# Antibody Fv variants against a DUF3024 domain-containing protein

The target is a DUF3024 domain-containing protein from Alphaproteobacteria: MYDLRMLYDETVARIEAFDDANGGGVGSYKNKGSCHLYLLETEAPIARLKPTGNGDEVRLGYWSHRRKWEDIDDMGGVVMPLDDALEFIANEAIFWTWT

The starting Fv, with its heavy (HC) and light (LC) chains each numbered sequentially, is: VH: QVQLQESGPGLVKPSETLSLTCAVSGYPSLKGVVFGWIRQPPGKGLEWIGSIIANGNANYNPSLKSRVTISVDTSKNQFSLKLSSVTAADTAVYYCAGGLLFKPGSLNWGQGTLVTVSS VL: QSVLTQPPSVSAAPGQKVTISCSGSSSNVNLSGVSWYQQLPGTAPKKLIYDVKYRPSGIPDRFSGSKSGTSATLGITGLQTGDEADYYCGTLDSNKNLVFGGGTKLEIK

All structures and binding outcomes here are computed predictions, not measurements.

## HC L107K, LC S32P and LC P56A

HC L107, in CDR-H3, packs against target M75, while LC S32 and P56 make no steady contact. Carrying these changes, the binder is predicted to outperform the starting design, and it becomes the parent.

K107 still packs on M75, probably through its aliphatic stem, and the new LC residues stay off the target. HC V34 gains target V78, and HC N59 gains a hydrogen bond to the target G77 backbone. No single change can be credited.

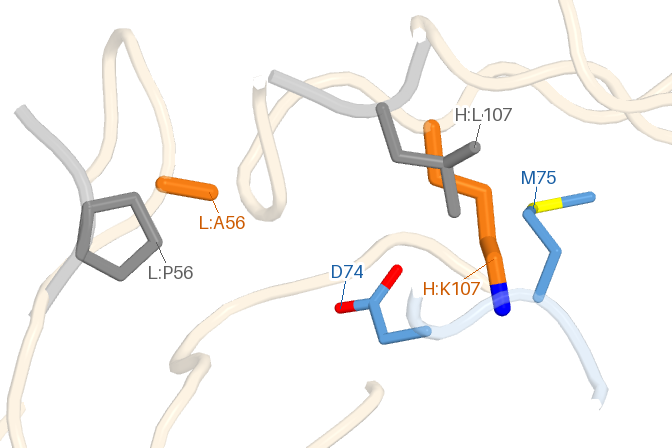
HC L107K and LC P56A with target D74 and M75, showing old side chains in gray, new ones in orange and target residues in blue. In every panel, a dashed line is a polar contact in that particular model; the text counts only contacts that most of the models share.

## HC S29D, HC K107A and LC V34M

Of these residues, only HC K107 has a steady contact, with target M75. According to the prediction, the variant binds far worse than the parent.

No reliable pose emerges. Alanine may be too short to cover M75, though either accompanying change could be responsible.

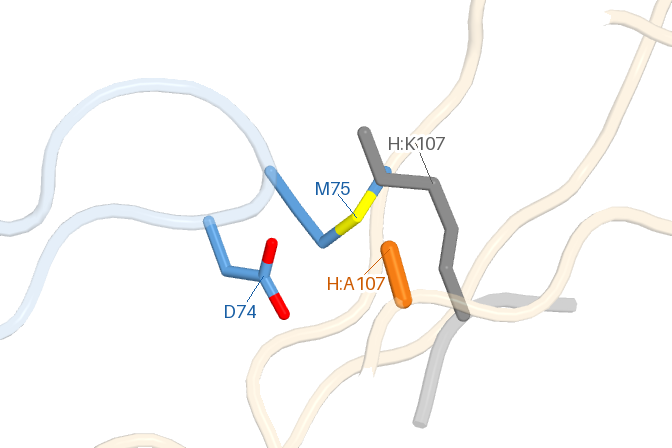
HC K107A with target D74 and M75.

## HC V34T, HC L101K, HC K107L and LC Y54R

HC V34 rests on target D73, M75 and V78, HC L101 on I72, HC K107 on M75, and LC Y54 on R66. Predicted affinity falls steeply, so the parent stays.

The complex cannot be modeled with confidence. Plausibly, lysine suits the nonpolar I72 poorly, and the new arginine repels target R66.

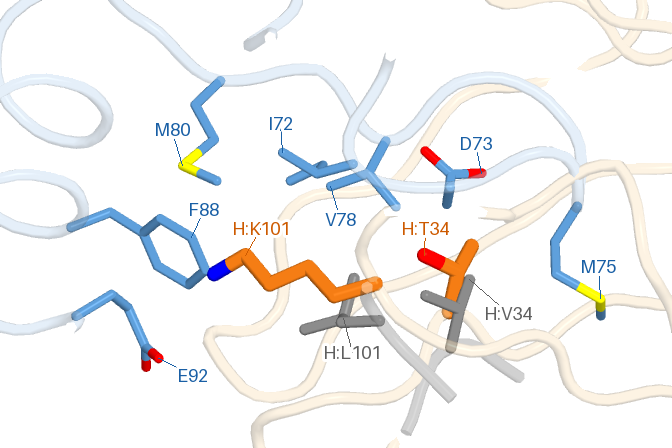
HC L101K and V34T, overlaid on the parent's pose, with target I72, D73, M75 and V78.

## HC A58T, HC L100P, HC K107L and LC N28K

HC A58 grazes target V79 and HC K107 packs on M75, while HC L100 and LC N28 have no steady partner. The thing to know about this set is that it strengthens the predicted interaction. All four changes pass into the new parent.

The restored L107 packs on target D74 and M75, and HC I38 and W48 gain packing on M75. HC V34 trades D73, M75 and V78 for D74. T58 still only grazes V79, and P100 and K28 stay clear. Proline may stiffen CDR-H3 helpfully, but its effect is not isolated.

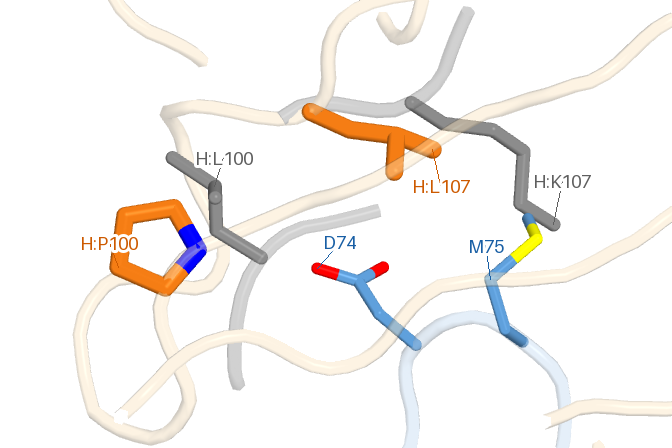
HC K107L and L100P with target D74 and M75.

## HC S51L, HC F102Y and LC L92E

HC S51 packs on target M75 and hydrogen-bonds to its backbone. HC F102 sits against target Y62, I72, I94 and F95, and LC L92 against R59, D73 and G76. With these changes, the binder is expected to attach far less firmly, and the parent stands.

Its placement is uncertain. Leucine cannot make serine's side-chain hydrogen bond, tyrosine brings a hydroxyl to a largely nonpolar patch, and glutamate may repel D73.

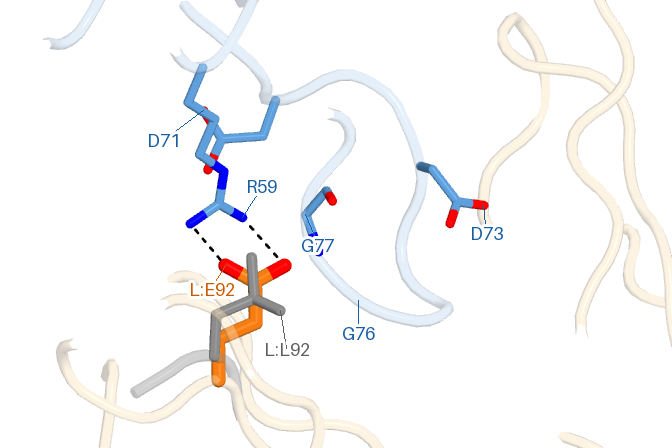
LC L92E with target R59, D73 and G76.

## HC V34S, HC F102L and LC Y54F

HC V34 touches target D74, HC F102 occupies the patch around I94 and F95, and LC Y54 lies against R66. This binder is predicted to underperform the parent by a wide margin.

There is no dependable pose. Each change trims a contacting side chain, and leucine may fill the patch less well than a phenyl ring.

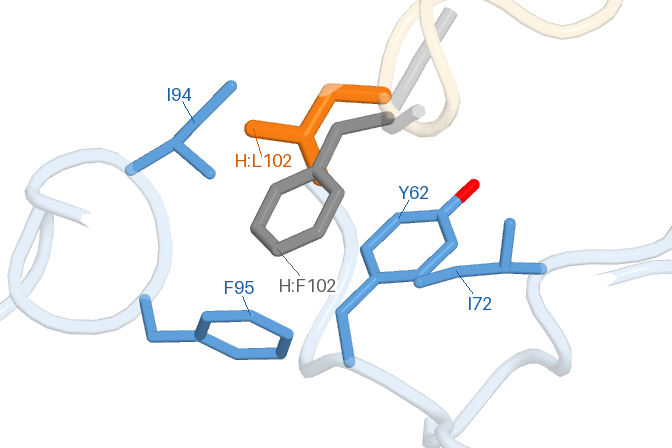
HC F102L, overlaid on the parent's pose, with target Y62, I72, I94 and F95.

## HC F102L, HC L107K and LC Y54R

The parent's HC F102 contacts target Y62, I72, I94 and F95, HC L107 covers D74 and M75, and LC Y54 meets R66. The prediction has this variant binding far worse, with no convincing pose.

K107 was tolerated in an earlier parent, so suspicion falls on the other two changes. Both variants with F102L also alter Y54, which leaves their effects entangled.

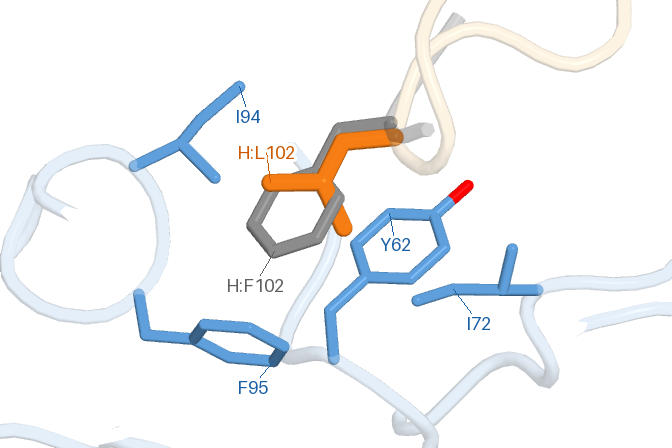
HC F102L, placed on the parent's pose, with target Y62, I72, I94 and F95.

## HC N57Y, HC N59S and LC S94R

In CDR-H2, HC N57 packs on target M80 and N59 hydrogen-bonds to the G76 backbone. LC S94 brushes target T52. Computed affinity drops sharply, and the parent is retained.

Y57 reaches target M80, P81 and D84, hydrogen-bonding to D84, and HC V34 regains M75. However, S59 only skims G76, G77 and V79, and R94 finds no steady partner. The lost backbone hydrogen bond may outweigh the added contacts.

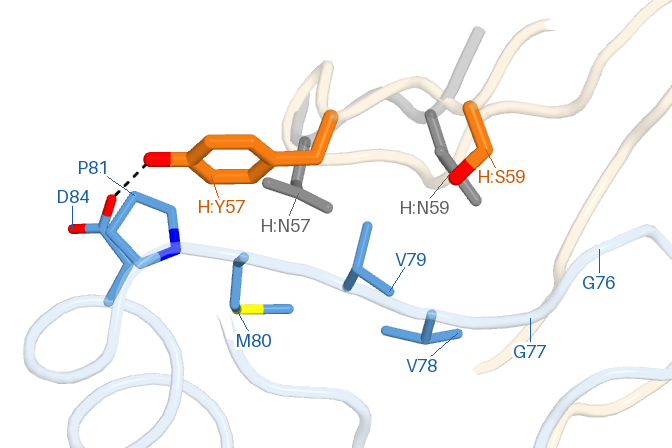
HC N57Y and N59S with target G76, G77, V79, M80, P81 and D84.

## HC K31F, HC I53T, HC N57Q and HC L107E

HC K31 lightly touches target N91 and E92. HC I53 packs on target V78 and F88, N57 on M80, and L107 on D74 and M75. Together, the changes greatly weaken the predicted interaction.

The model settles on no clear pose. Threonine offers V78 and F88 less nonpolar surface, and glutamate beside D74 is likely repulsive.

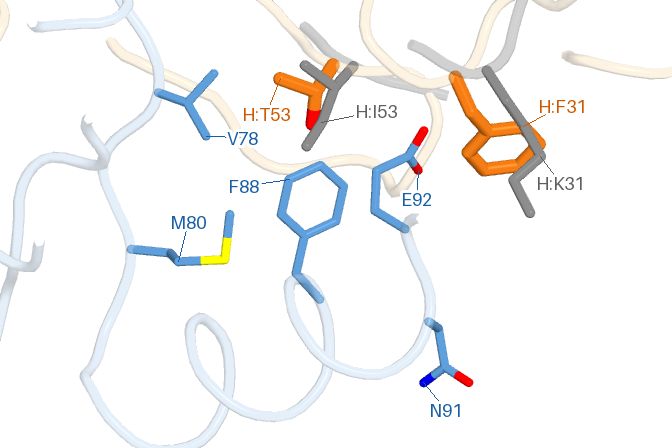
HC K31F and I53T, overlaid on the parent's pose, with target V78, F88, N91 and E92.

## HC L101Y, LC D93H and LC L98Y

HC L101 packs on target I72 and F88, and LC L98 on M75, while LC D93 has no steady contact. Carrying these changes, the binder is expected to hold far less firmly than the parent.

No trustworthy pose results. Two tyrosines may be too bulky for spaces that leucines fill.

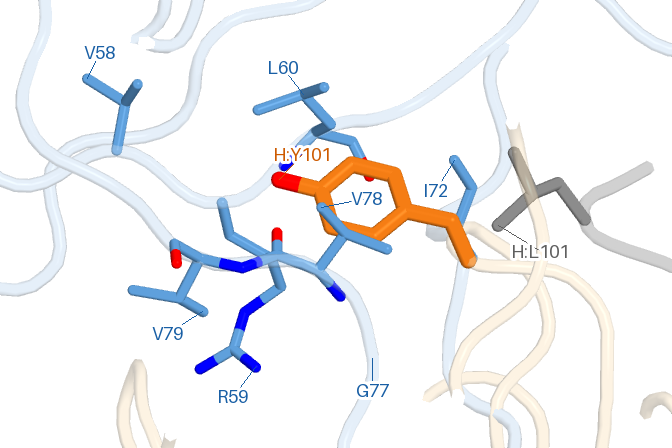
HC L101Y, overlaid on the parent's pose, with target L60, I72 and V78.

## HC F35G, HC S51G and LC Y50L

HC F35 grazes target M75, and HC S51 bonds to its backbone. Framework residue LC Y50 both packs on and hydrogen-bonds to target R66. This binder is predicted to fall far short of the parent.

Its pose is unresolved. Two hydrogen-bonding side chains disappear, and losing F35 may also loosen the HC fold.

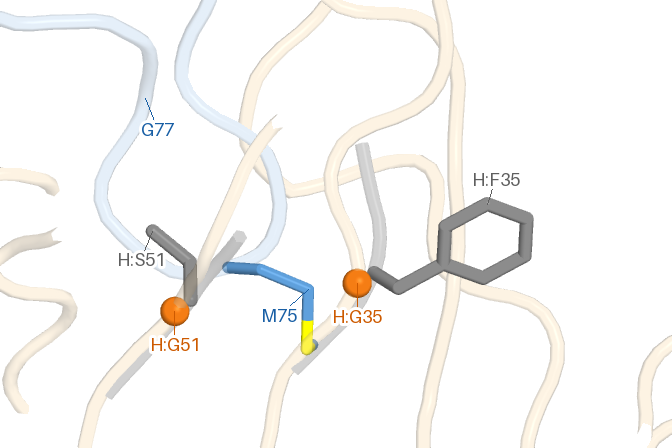
HC S51G and F35G, overlaid on the parent's pose, with target M75 and G77.

## HC A54G, HC L101M, LC P32D and LC G33S

HC L101 contacts target I72 and F88, and LC G33 brushes D73. HC A54 and LC P32 have no steady contact. According to the prediction, the variant binds far worse, leaving the parent in place.

M101 keeps both partners and adds target V78, while the other three positions engage the target no differently. LC D51 loses its salt bridge with target K68, which may contribute, but the contacts hardly explain so large a drop.

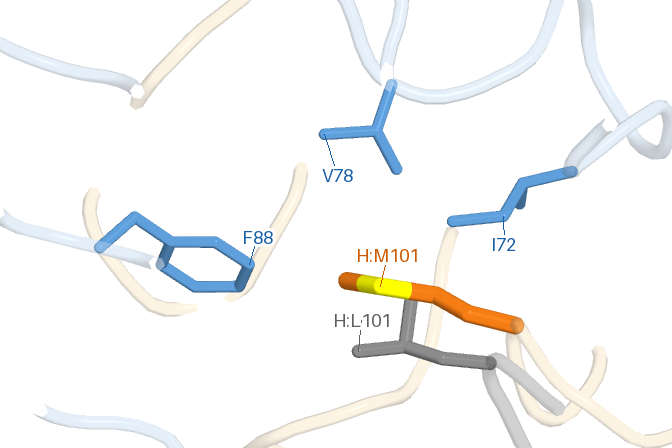
HC L101M with target I72, V78 and F88.

## HC N55Q, HC L101T and LC Y54H

HC N55 just reaches target F88, HC L101 packs on I72 and F88, and LC Y54 on R66. Predicted affinity comes out far below the parent's.

Q55 packs on target F88 and hydrogen-bonds to E92. H54 adds a hydrogen bond to target R66, and HC N57 one to D84. But T101 keeps only I72, HC F102 loses Y62 and F95, and HC V34 loses D74. The polar gains apparently cannot replace the CDR-H3 packing.

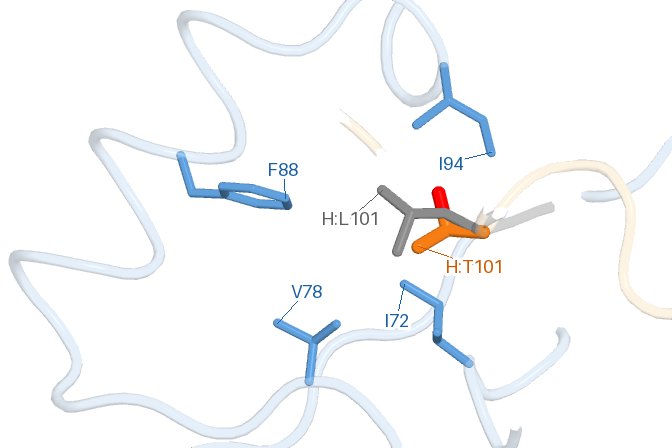
HC L101T with target I72, V78, F88 and I94.

## HC I53T, HC N57D, HC L107F and LC Y54P

HC I53 lies on target V78 and F88, HC N57 on M80, HC L107 on D74 and M75, and LC Y54 on R66. This combination severely weakens the modeled interaction and yields no credible pose.

I53T again appears in a failing set, though never alone. Phenylalanine may crowd M75, and proline may distort CDR-L2.

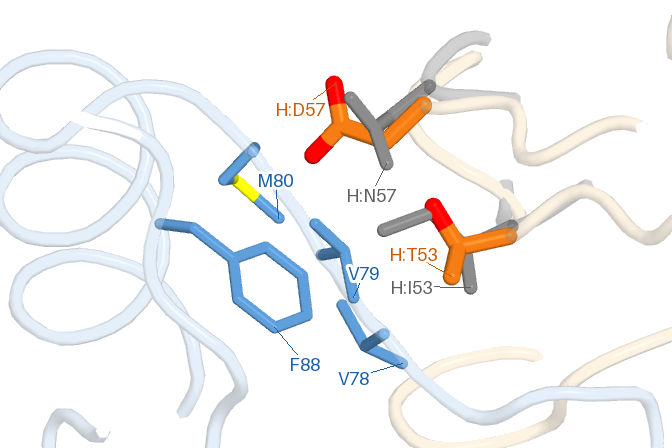
HC I53T and N57D, overlaid on the parent's pose, with target V78, M80 and F88.

## HC F35L, HC T58I, HC K103H and LC S94N

These residues only graze the target, at M75, V79, D74 and T52 respectively. With the four changes, the binder is expected to attach far less firmly than the parent.

The pose is uncertain, and such light contacts do not explain the result. An indirect effect on loop support is possible.

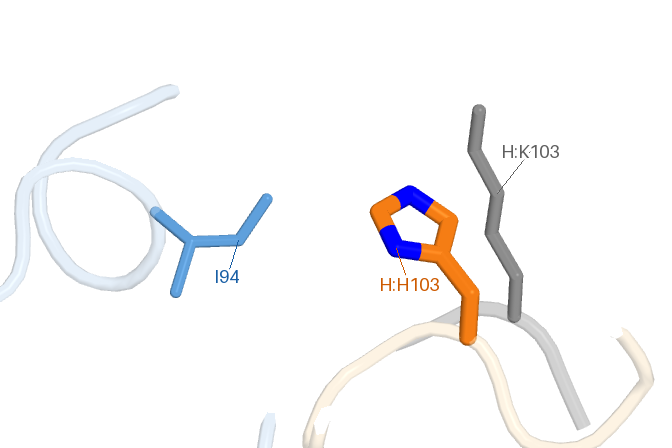
HC K103H with target I94.

## HC F35P, HC L101F, LC G33I and LC S94K

HC L101 packs on target I72 and F88. HC F35, LC G33 and LC S94 skim target M75, D73 and T52 respectively. This binder is predicted to perform far below the parent, without a reliable pose.

Proline and isoleucine could strain the backbone, while phenylalanine may fit leucine's space poorly.

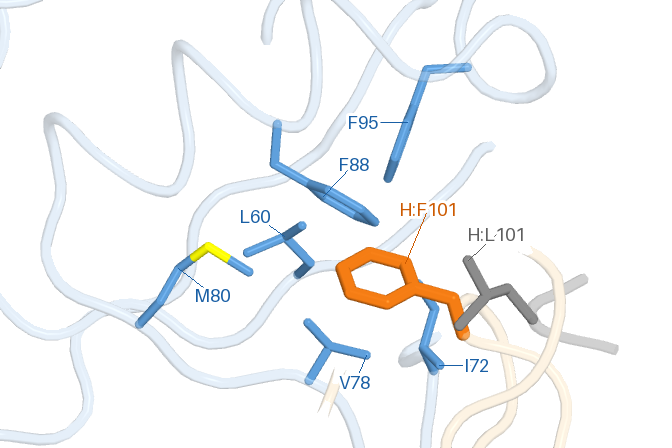
HC L101F, overlaid on the parent's pose, with target I72, V78, F88 and F95.

## HC F35W, HC G36R and LC S94Y

HC F35 and G36 sit at the edge of target M75, and LC S94 brushes T52. The prediction puts this variant far behind the parent, which is kept.

No binding mode is well supported. All three side chains grow, and arginine may push bulk and charge into the space around M75.

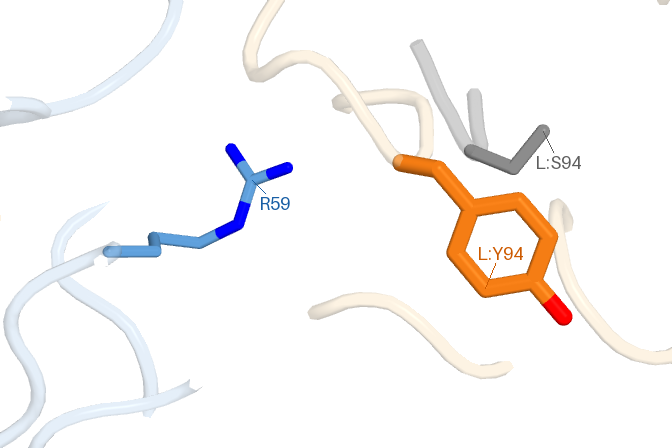
LC S94Y, overlaid on the parent's pose, with target R59.

## The resulting design and what the target favors

The best design is the fourth variant: VH: QVQLQESGPGLVKPSETLSLTCAVSGYPSLKGVVFGWIRQPPGKGLEWIGSIIANGNTNYNPSLKSRVTISVDTSKNQFSLKLSSVTAADTAVYYCAGGPLFKPGSLNWGQGTLVTVSS VL: QSVLTQPPSVSAAPGQKVTISCSGSSSKVNLPGVSWYQQLPGTAPKKLIYDVKYRASGIPDRFSGSKSGTSATLGITGLQTGDEADYYCGTLDSNKNLVFGGGTKLEIK

It carries HC A58T and L100P and LC N28K, S32P and P56A, with HC 107 back to leucine. It is predicted to bind far better than the starting design, with moderate confidence in the interface. None of these changes makes substantial target contact, so they may act by shaping the loops.

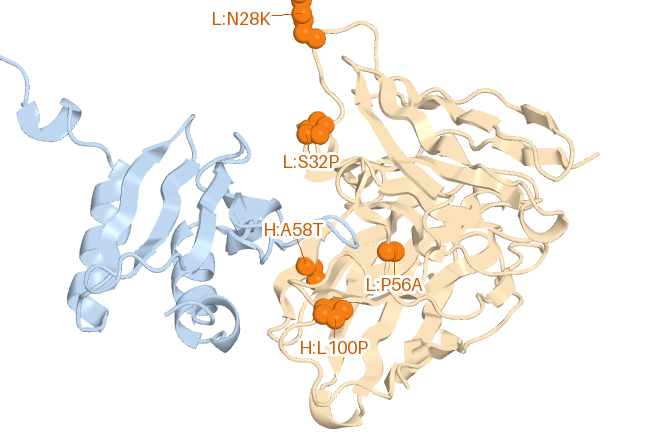
The final complex, with the target in pale blue, the binder in pale orange and side chains that differ from the start as orange spheres.

The predictions favor a mostly nonpolar pocket for target M75, lined by HC I38, W48, S51, A97 and L107 and LC L98. Lysine is also tolerated at HC 107. HC W48, S51 and N59 supply hydrogen bonds to the target backbone at M75 and G76.

The target's nonpolar surface favors leucine at HC 101 against I72 and F88, isoleucine at HC 53 against V78 and F88, and phenylalanine at HC 102 against Y62, I72, I94 and F95. At the charged rim, LC Y50 and Y54 lie against target R66, while LC K47, D51 and K96 pair with target D74, K68 and E57 respectively.

The predictions argue against crowding the M75 pocket, replacing HC F35, resizing the nonpolar anchors or trading their packing for peripheral hydrogen bonds. Because every variant combines several changes, these preferences remain inferences.